Target, a bacterial DUF4258 domain-containing protein: MKIQYSKHALAKIEERKIDKTLIERVLINAELTFYDIVNRTFVGISKVKIQEFETNLVVVYTKSEENFKIVTVYPCKNIEKEIKAKEKNRWIRI

Starting binder, a nanobody (VHH) numbered sequentially along its chain: QVQLQESGGGSVQAGGSLKLSCAASGRTSDISVMGWFRQAPGQDREFVATISRDGSTKYADSVKGRFTISRDNAKNTGYLQMNSLKPEDTAVYYCAAFIKSRSSKFNPYRYWGQGTQVTVSS

Backbone model:
Amino acid sequence: MKIQYSKHALAKIEERKIDKTLIERVLINAELTFYDIVNRTFVGISKVKIQEFETNLVVVYTKSEENFKIVTVYPCKNIEKEIKAKEKNRWIRI
Amino acid sequence: QVQLQESGGGSVQAGGSLKLSCAASGRTSDISVMGWFRQAPGQDREFVATISRDGSTKYADSVKGRFTISRDNAKNTGYLQMNSLKPEDTAVYYCAAFIKSRSSKFNPYRYWGQGTQVTVSS
């Protein structure tokens, strides 16, 4: 398994102080997975703790066989609202 | 693990209808979502429609009301009924299958068919 990070993803990881091991856990075993028909990317979501706070980590990535490229990552506290908004017209639940 | 075979493409006049089929073989029990995408010359492959195992559907705005996706789980086959066809629907149509893998190593995966040409003349 090879994981590459875009420049944008690396900046978000540093800005938000996200541990890369959390990102890897989402890639391996996401609680929820979607396909984004607009960006043509996969979206993995899992609950995590970042700096003592419970949140949801959203990992946006492309995949070719066992090669992953992380496009962006972001924490999302109200994941139900995010899913409802995105499922309406762009996220397909897998 | 999964092979997809499209059929039903061809040429029709504007206003006509076609029905595409996609027969899946292999590990078909792992298929979570079946779908159709299309690619016109010089453009990126674009979303047309998807259907989940429970029958839930999504459509691109450009095809809503004209196209209907369905699946027959017993035959492991997906269908795209295309009505009121327009010249802008001309493209190669690709069947897609999205796999929900139990292995974290292969999570998630998508398979494509070889594509079938649809040509709509005015």
């Amino acid at each position: 398994m090879k994981i590459q990070y875009s420049k944008h993803a690396l900046a978000k990881i540093e800005e938000r102080k996200i541990d890369k091991t959390l990102i890897e856990r989402v890639l391996i075993n996401a609680e929820l997975t979607f396909y984004d028909i607009v960006n043509r990317t996969f979206v993995g979501i899992s609950k995590v703790k970042i700096q003592e706070f419970e949140t949801n980590l959203v990992v946006v990535y492309t995949k070719s066989e066992e090669n992953f490229k992380i496009v962006t990552v972001y924490p999302c506290k109200n994941i139900e609202k995010e899913i409802k908004a995105k499922e309406k017209n762009r996220w397909i639940r897998i | 693990q999964v092979q997809l075979q499209e059929s039903g493409g061809g040429s029709v006049q504007a206003g006509g209808s076609l029905k595409l089929s996609c027969a899946a073989s292999g590990r078909t029990s792992d298929i979570s979502v079946m779908g159709w995408f299309r690619q016109a010359p010089g453009q990126d492959r674009e979303f047309v429609a998807t259907i989940s195992r429970d029958g839930s559907t999504k459509y691109a705005d450009s095809v809503k009301g004209r196209f209907t996706i369905s699946r027959d789980n017993a035959k492991n086959t997906g269908y795209l009924q295309m009505n009121s066809l327009k010249p802008e629907d001309t493209a190669v149509y690709y069947c897609a299958a999205f796999i929900k893998s139990r292995s974290s190593k292969f999570n998630p995966y998508r398979y494509w068919g070889q594509g079938t040409q649809v040509t709509v003349s005015s």

The site centered on a stretch of target strands bearing Thr33, Tyr35, Phe42 and Ile92, with Ile94 in an adjoining loop. In the starting model, the binder's CDR1 and CDR2 lay against Ile92 and Ile94, its framework met Tyr35, Ile37 and Arg40, and CDR3 reached across to Ile28, Lys63 and Glu66. All structures and outcomes reported here were computational predictions, not experimental measurements.

Each trial was compared with the template, the best design up to that point. Replaced residues belong to the binder and their contact partners to the target.

## Trial 1

The replacements were Ser32 to Met, Ser52 to Trp and Lys105 to Tyr. Ser32 had rested on Ile94, Ser52 had no stable partner, and Lys105 had formed a salt bridge with Glu66. The variant was far less likely to bind, by the model, and was discarded. It could not be placed reliably, so the cause remained open, although all three new side chains were bulkier.

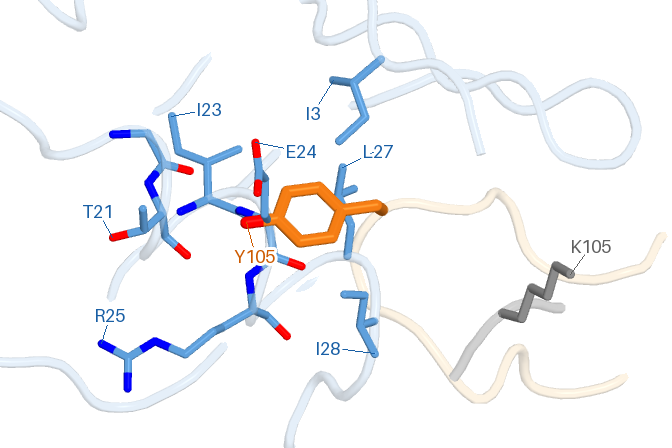
Lys105 to Tyr, overlaid on the template's pose near target Glu24, Leu27 and Ile28, with the old side chain gray, the new one orange and target residues blue. Throughout, dashed lines are the polar contacts of just the one model drawn; only those that persist from model to model count as bonds in the text.

## Trial 2

This trial combined Val33 to Leu, Ser104 to Asn and Arg110 to Lys. The old residues had touched Ile92, Ile28 and Tyr35, respectively, the last with a hydrogen bond. The prediction was essentially level, and the template stayed. Leu33 and Lys110 reproduced the old contacts, as might suit such conservative changes. Asn104 lost Ile28, while binder Phe106 picked up Met1 and Phe68.

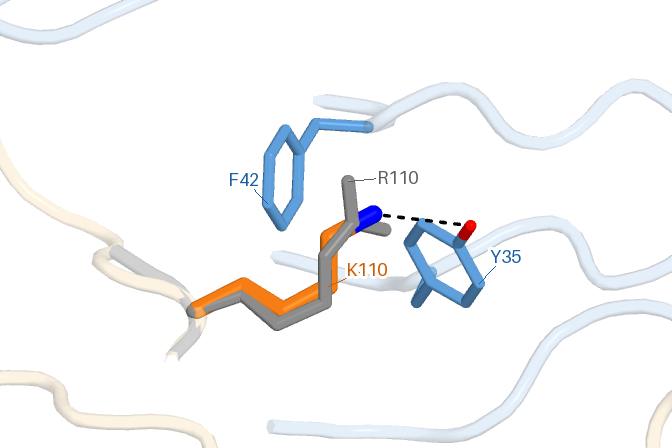
Arg110 to Lys beside target Tyr35 and Phe42.

## Trial 3

Four replacements were made: Ser32 to Met, Phe98 to His, Ser104 to Leu and Phe106 to Leu. Ser32 had touched Ile94, Phe98 both Tyr35 and Ile94, Ser104 Ile28, and Phe106 Lys63 and Glu66. The calculation strongly disfavored the set, which was dropped. The binder docked differently, with His98 on Arg93 and Ile94, Leu106 grazing Glu31, and the other two unengaged. A polar ring at 98 may have suited the hydrophobic patch poorly.

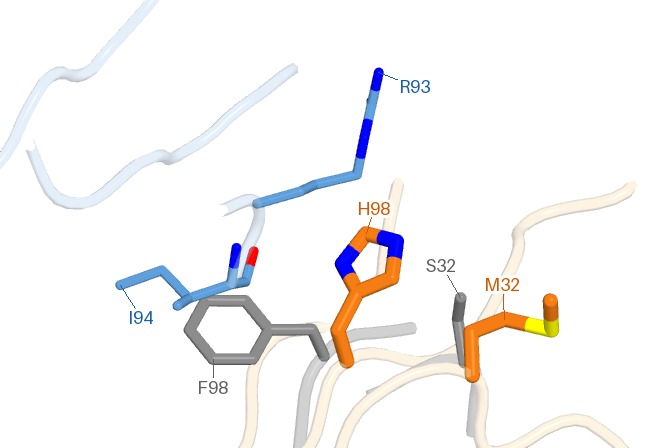
Phe98 to His and Ser32 to Met near target Arg93 and Ile94, with the two binders overlaid.

## Trial 4

CDR3 received Ile99 to Thr, Lys100 to Arg and Lys105 to Pro. Ile99 had brushed Ile94, Lys100 had packed against it, and Lys105 had paired with Glu66. The variant came out ahead in the prediction and became the template.

Arg100 kept Ile94 and added hydrogen bonds to Thr33 and the backbone of Ala30, while Thr99 remained marginal. Pro105 traded the salt bridge for packing on Ile28. Binder Ser104 now hydrogen-bonded to Asn29, and Phe106 packed there and formed a backbone-to-backbone bond with Ile28. Arginine's multiple donors and proline's restraint of the loop could both have helped.

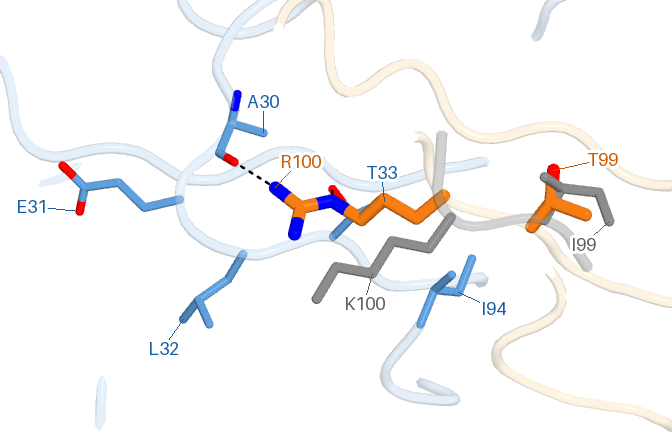
Lys100 to Arg and Ile99 to Thr near target Ala30, Thr33 and Ile94.

## Trial 5

Next came Phe106 to Tyr, Tyr109 to Val and Arg110 to Ser. Phe106 had engaged Ile28 and Asn29, Tyr109 Lys63 and Glu66, and Arg110 Tyr35. The combination underperformed in silico and was not kept. Tyr106 spread along Leu27 through Ala30 but lacked the backbone bond, and Val109 and Ser110 made only glancing contacts. The shorter side chains probably left too much surface uncovered.

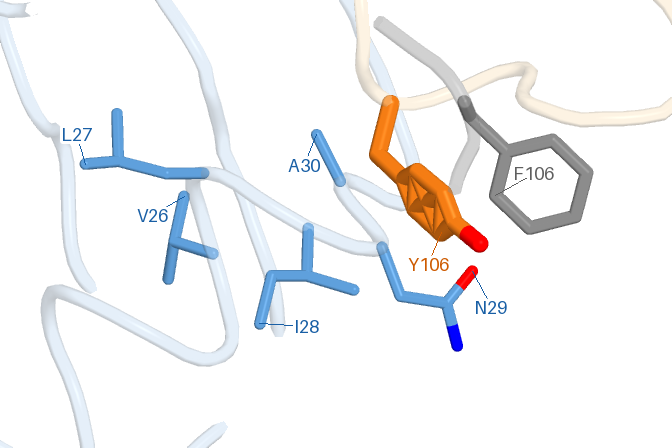
Phe106 to Tyr alongside target Val26 through Ala30.

## Trial 6

Val33 to Thr and Thr50 to Lys altered two binder residues that had packed on Ile92. The pair was expected to reduce affinity sharply and was rejected. Lys50 still reached Ile92, but the binder's new Thr33 only skimmed it, and Arg100 lost its bond to target Thr33. Added polarity and charge plausibly fitted badly around an isoleucine.

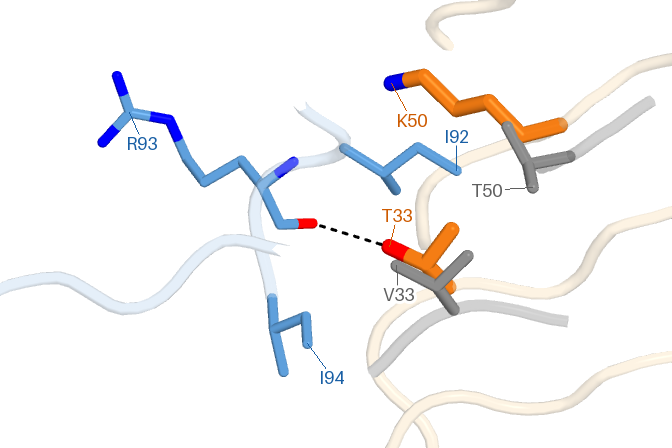
Val33 to Thr and Thr50 to Lys near target Ile92, Arg93 and Ile94.

## Trial 7

The changes were Arg100 to Glu, Ser104 to Tyr, Pro108 to Ile and Tyr109 to Ser. Arg100 had bonded to Ala30 and Thr33, and Ser104 to Asn29. Pro108 had sat on Thr33 and Phe42, and Tyr109 had met Lys63 and Glu66. This variant fell far behind in the prediction, leaving the template in place. No dependable pose emerged. Glutamate cannot donate arginine's hydrogen bonds, which was one possible cause among several.

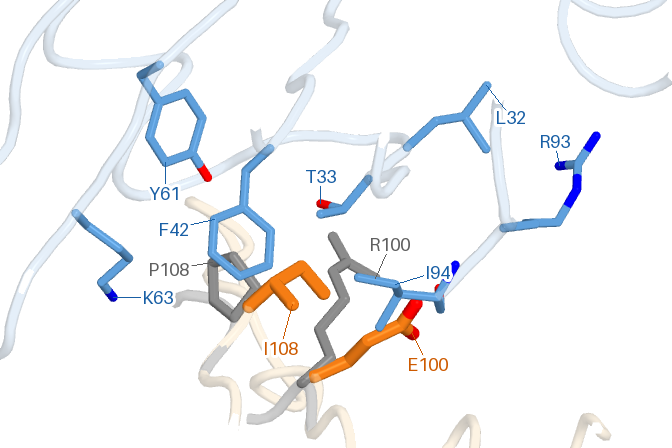
Pro108 to Ile and Arg100 to Glu, overlaid on the template's pose near target Thr33, Phe42 and Ile94.

## Trial 8

Ser52 to Arg was paired with Phe98 to Gly. Ser52 had lacked a consistent contact, whereas Phe98 had spanned Tyr35 and Ile94. By the model, binding became much less likely, and neither change was retained. The pose was uncertain, but removing the ring presumably left a hydrophobic gap. Arg52 may also have contributed.

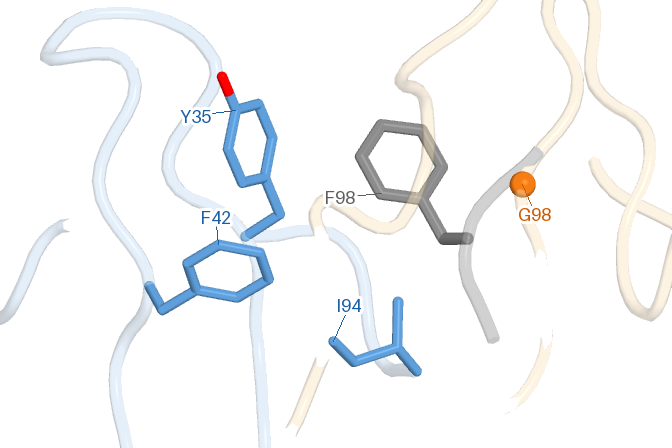
Phe98 to Gly near target Tyr35, Phe42 and Ile94.

## Trial 9

This trial joined Lys58 to Ile with Pro108 to Leu. Lys58 had lain on Ile92 and bonded to the backbone of Glu87. Pro108 had packed on Thr33 and Phe42, its backbone bonding to Lys63. The variant underperformed badly in silico and was set aside. Leu108 kept those contacts and added Ile94, but Ile58 lost the hydrogen bond and most of its packing, and CDR3 released Asn29. Extra bulk at 108 apparently could not compensate and may itself have disturbed the loop.

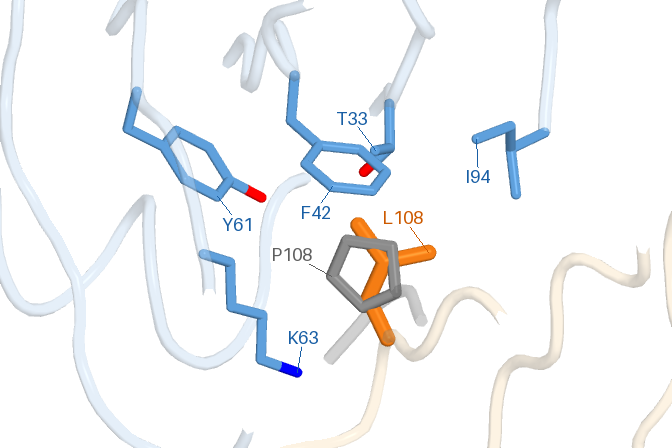
Pro108 to Leu among target Thr33, Phe42, Lys63 and Ile94.

## Trial 10

The replacements were Ser29 to Phe and Asn107 to Ile. Ser29 had no steady partner, and Asn107 had loosely bordered Leu27, Ile28, Lys63, Glu66 and Phe68. The calculation favored the pair, and both were carried forward. Ile107 packed on Phe68, while Phe29 stayed unengaged and binder Tyr109 lost its packing on Lys63. A nonpolar side chain in this largely hydrophobic recess was the likelier explanation, though it was not tested alone.

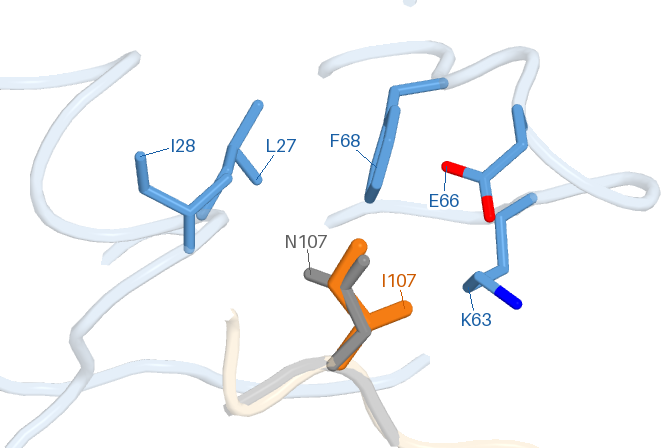
Asn107 to Ile among target Leu27, Ile28, Lys63, Glu66 and Phe68.

## Trial 11

Ser32 to Arg, Pro105 to Asn, Phe106 to Lys and Arg110 to Leu were introduced together. Ser32 had touched Ile94, Pro105 Ile28, and Phe106 Ile28 and Asn29, while Arg110 had packed on and bonded to Tyr35. The resulting design outperformed the template in silico and succeeded it.

Arg32 and Lys106 preserved the old contacts, including the backbone bond to Ile28, which Asn105 merely brushed. Leu110 covered Tyr35 without a hydrogen bond. Binder Arg100 gained packing on Thr33, and Ser104 lost its bond to Asn29. These contacts did not clearly explain the gain, but suggested that neither the ring at 106 nor the bond to Tyr35 was essential.

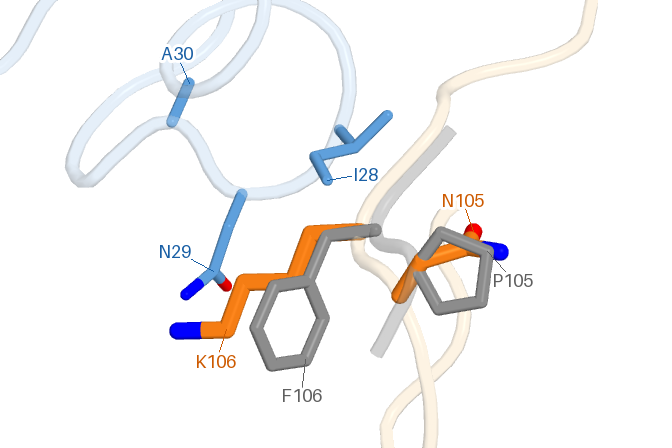
Phe106 to Lys and Pro105 to Asn beside target Ile28, Asn29 and Ala30.

## Trial 12

Phe98 to Glu was combined with Asn105 to Gln. Phe98 had packed on Tyr35 and Ile94, and Asn105 had only grazed Ile28. A large loss of affinity was predicted, so the template stood. The model found no convincing placement. The cost of burying a carboxylate against hydrophobic residues seemed a likelier cause than the mild change at 105.

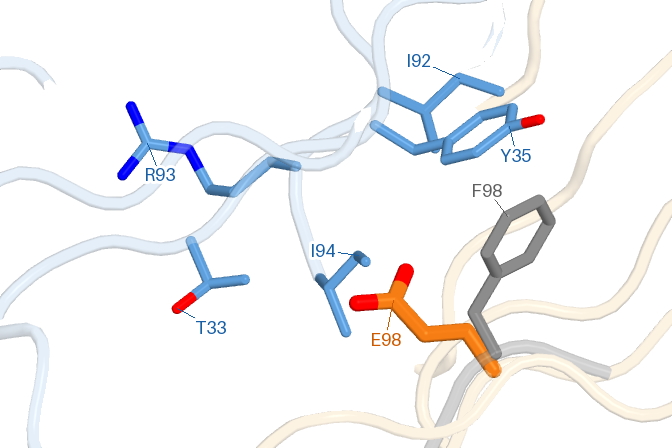
Phe98 to Glu, overlaid on the template's pose near target Tyr35, Ile92 and Ile94.

## Trial 13

The variant carried Lys58 to Thr and Pro108 to Ser. Lys58 had engaged Glu87 and Ile92, and Pro108 Thr33, Phe42 and Lys63. It came out behind in the prediction and was not adopted. Thr58 made no lasting contact, Ser108 kept only Phe42, and binder Arg100 lost its packing on Thr33 and Ile94. Threonine probably lacked lysine's reach, and serine the shape and rigidity of proline.

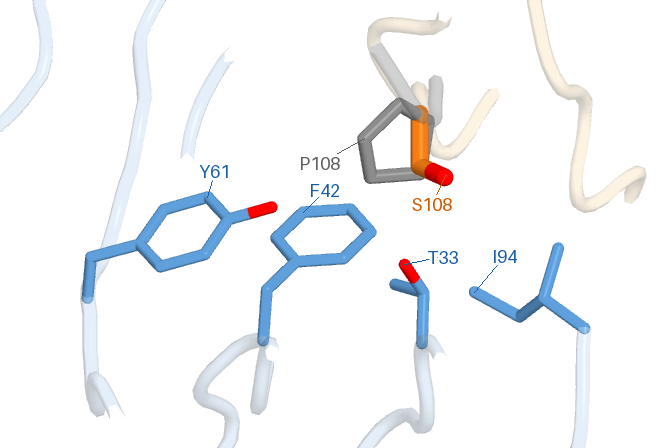
Pro108 to Ser near target Thr33, Phe42, Tyr61 and Ile94.

## Trial 14

Phe98 to Leu and Leu110 to Thr changed two residues that had rested on Tyr35, with Phe98 also touching Ile94. The calculation disfavored them, and both were dropped. Leu98 retained its partners, but Thr110 scarcely reached Tyr35, and the framework's Asp44 and Arg45 lost contacts with Arg40. Thinner coverage of the tyrosine was a plausible cause.

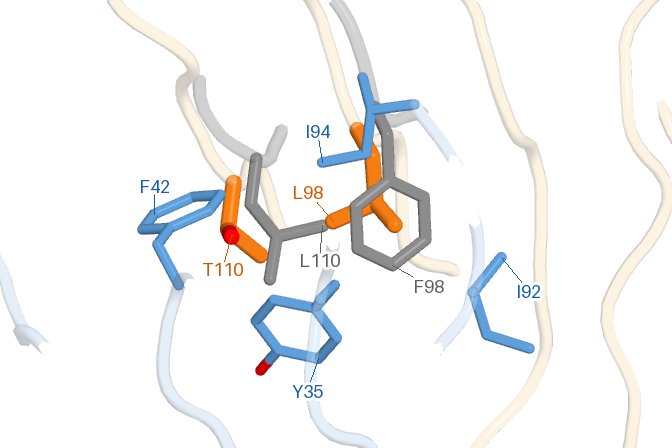
Phe98 to Leu and Leu110 to Thr near target Tyr35, Phe42, Ile92 and Ile94.

## Trial 15

This set comprised Arg32 to Lys, Lys58 to Val, Arg100 to Tyr and Ile107 to Pro. Arg32 had touched Ile94, and Lys58 Glu87 and Ile92. Arg100 had engaged Ala30, Thr33 and Ile94, and Ile107 had packed on Ile28, Lys63 and Phe68. The design was much less likely to bind, by the model, and was discarded. In an altered pose, Val58 met Arg93, Tyr100 met Phe42 and Lys63, and Lys32 and Pro107 were unengaged. Several anchors had probably gone at once.

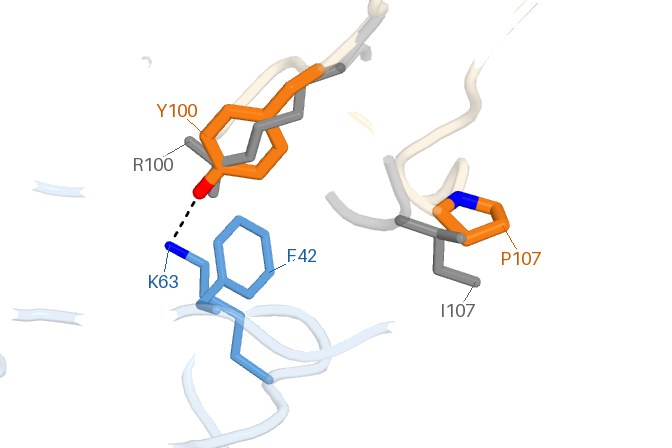
Arg100 to Tyr and Ile107 to Pro near target Phe42 and Lys63, with the two binders overlaid.

## Trial 16

CDR3 received Phe98 to Gly, Arg100 to Ala, Pro108 to Val and Tyr109 to Asp. The first three had together covered Ala30, Thr33, Tyr35, Phe42, Lys63 and Ile94, while Tyr109 had been peripheral. The variant trailed far behind in silico and was rejected. The binder shifted, and none of the new residues held a steady contact, consistent with removal of the core of the interface.

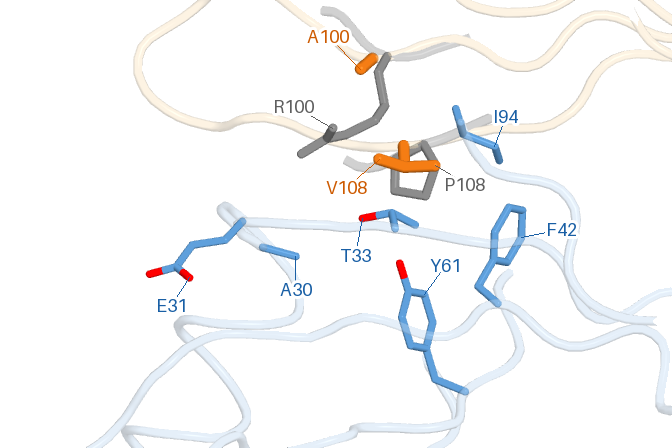
Pro108 to Val and Arg100 to Ala near target Ala30, Thr33, Phe42 and Ile94.

## Trial 17

The replacements were Arg100 to Lys, Asn105 to Lys and Ile107 to Asn, each restoring a starting residue. Arg100 had engaged Ala30, Thr33 and Ile94, Asn105 had skimmed Ile28, and Ile107 had packed on Ile28, Lys63 and Phe68. These were expected to reduce affinity, and the template was kept. Lys100 held only the bond to Thr33, Lys105 formed no salt bridge, and Asn107 sat loosely. This supported roles for Arg100 and Ile107 without separating them.

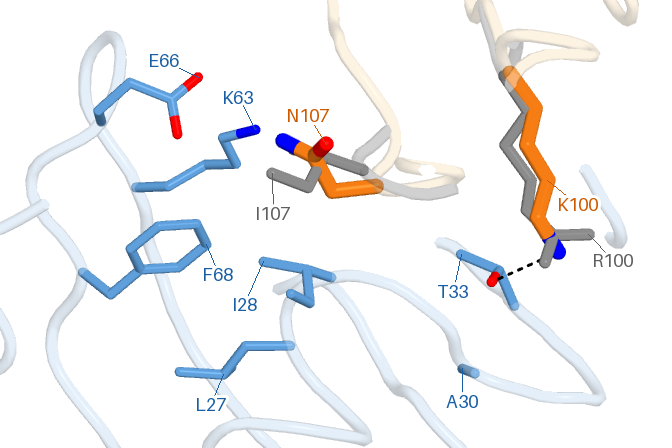
Ile107 to Asn and Arg100 to Lys near target Ile28, Ala30, Thr33 and Phe68.

## The resulting design and the target's preferences

The best design overall came from trial 11 and incorporated trials 4 and 10: QVQLQESGGGSVQAGGSLKLSCAASGRTFDIRVMGWFRQAPGQDREFVATISRDGSTKYADSVKGRFTISRDNAKNTGYLQMNSLKPEDTAVYYCAAFTRSRSSNKIPYLYWGQGTQVTVSS

It differed from the start by Phe29, Arg32, Thr99, Arg100, Asn105, Lys106, Ile107 and Leu110. It came out far ahead of the start in the prediction, with a confidently modelled interface.

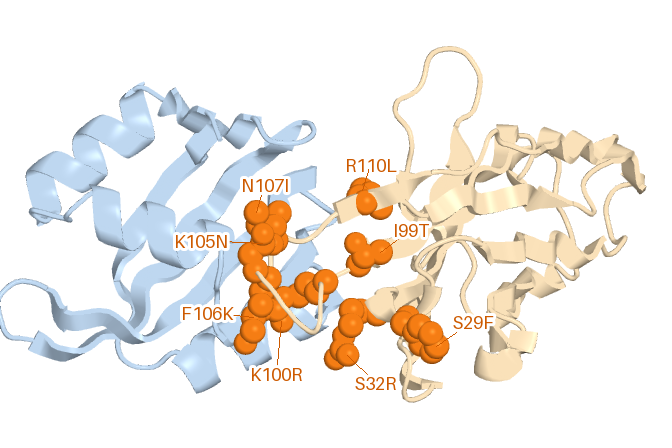
The whole final complex, with the target pale blue, the binder pale orange and side chains that differ from the start as orange spheres.

Because replacements always came in groups, preferences at single positions remained inferences. The predictions favored hydrophobic coverage of the target's strands: binder Phe98 across Tyr35 and Ile94, a long side chain such as Leu110 on Tyr35, Pro108 on Thr33 and Phe42, and Ile107 against Ile28, Lys63 and Phe68. Around target Ile92, they favored an aliphatic residue at binder position 33 and an uncharged one at 50.

Among polar contacts, the predictions favored long donors, with binder Arg100 reaching Ala30 and Thr33 and Lys58 reaching the Glu87 backbone. The framework's Asp44 and Arg45 held target Arg40. Position 106 bonded to Ile28 through its backbone and accepted either Phe or Lys, and the original salt bridge to Glu66 appeared dispensable.

The calculations argued against small, polar or acidic residues at 98, loss of Arg100, Lys58 or Pro108, short polar residues at 107 or 110, and, more tentatively, bulky residues at 52.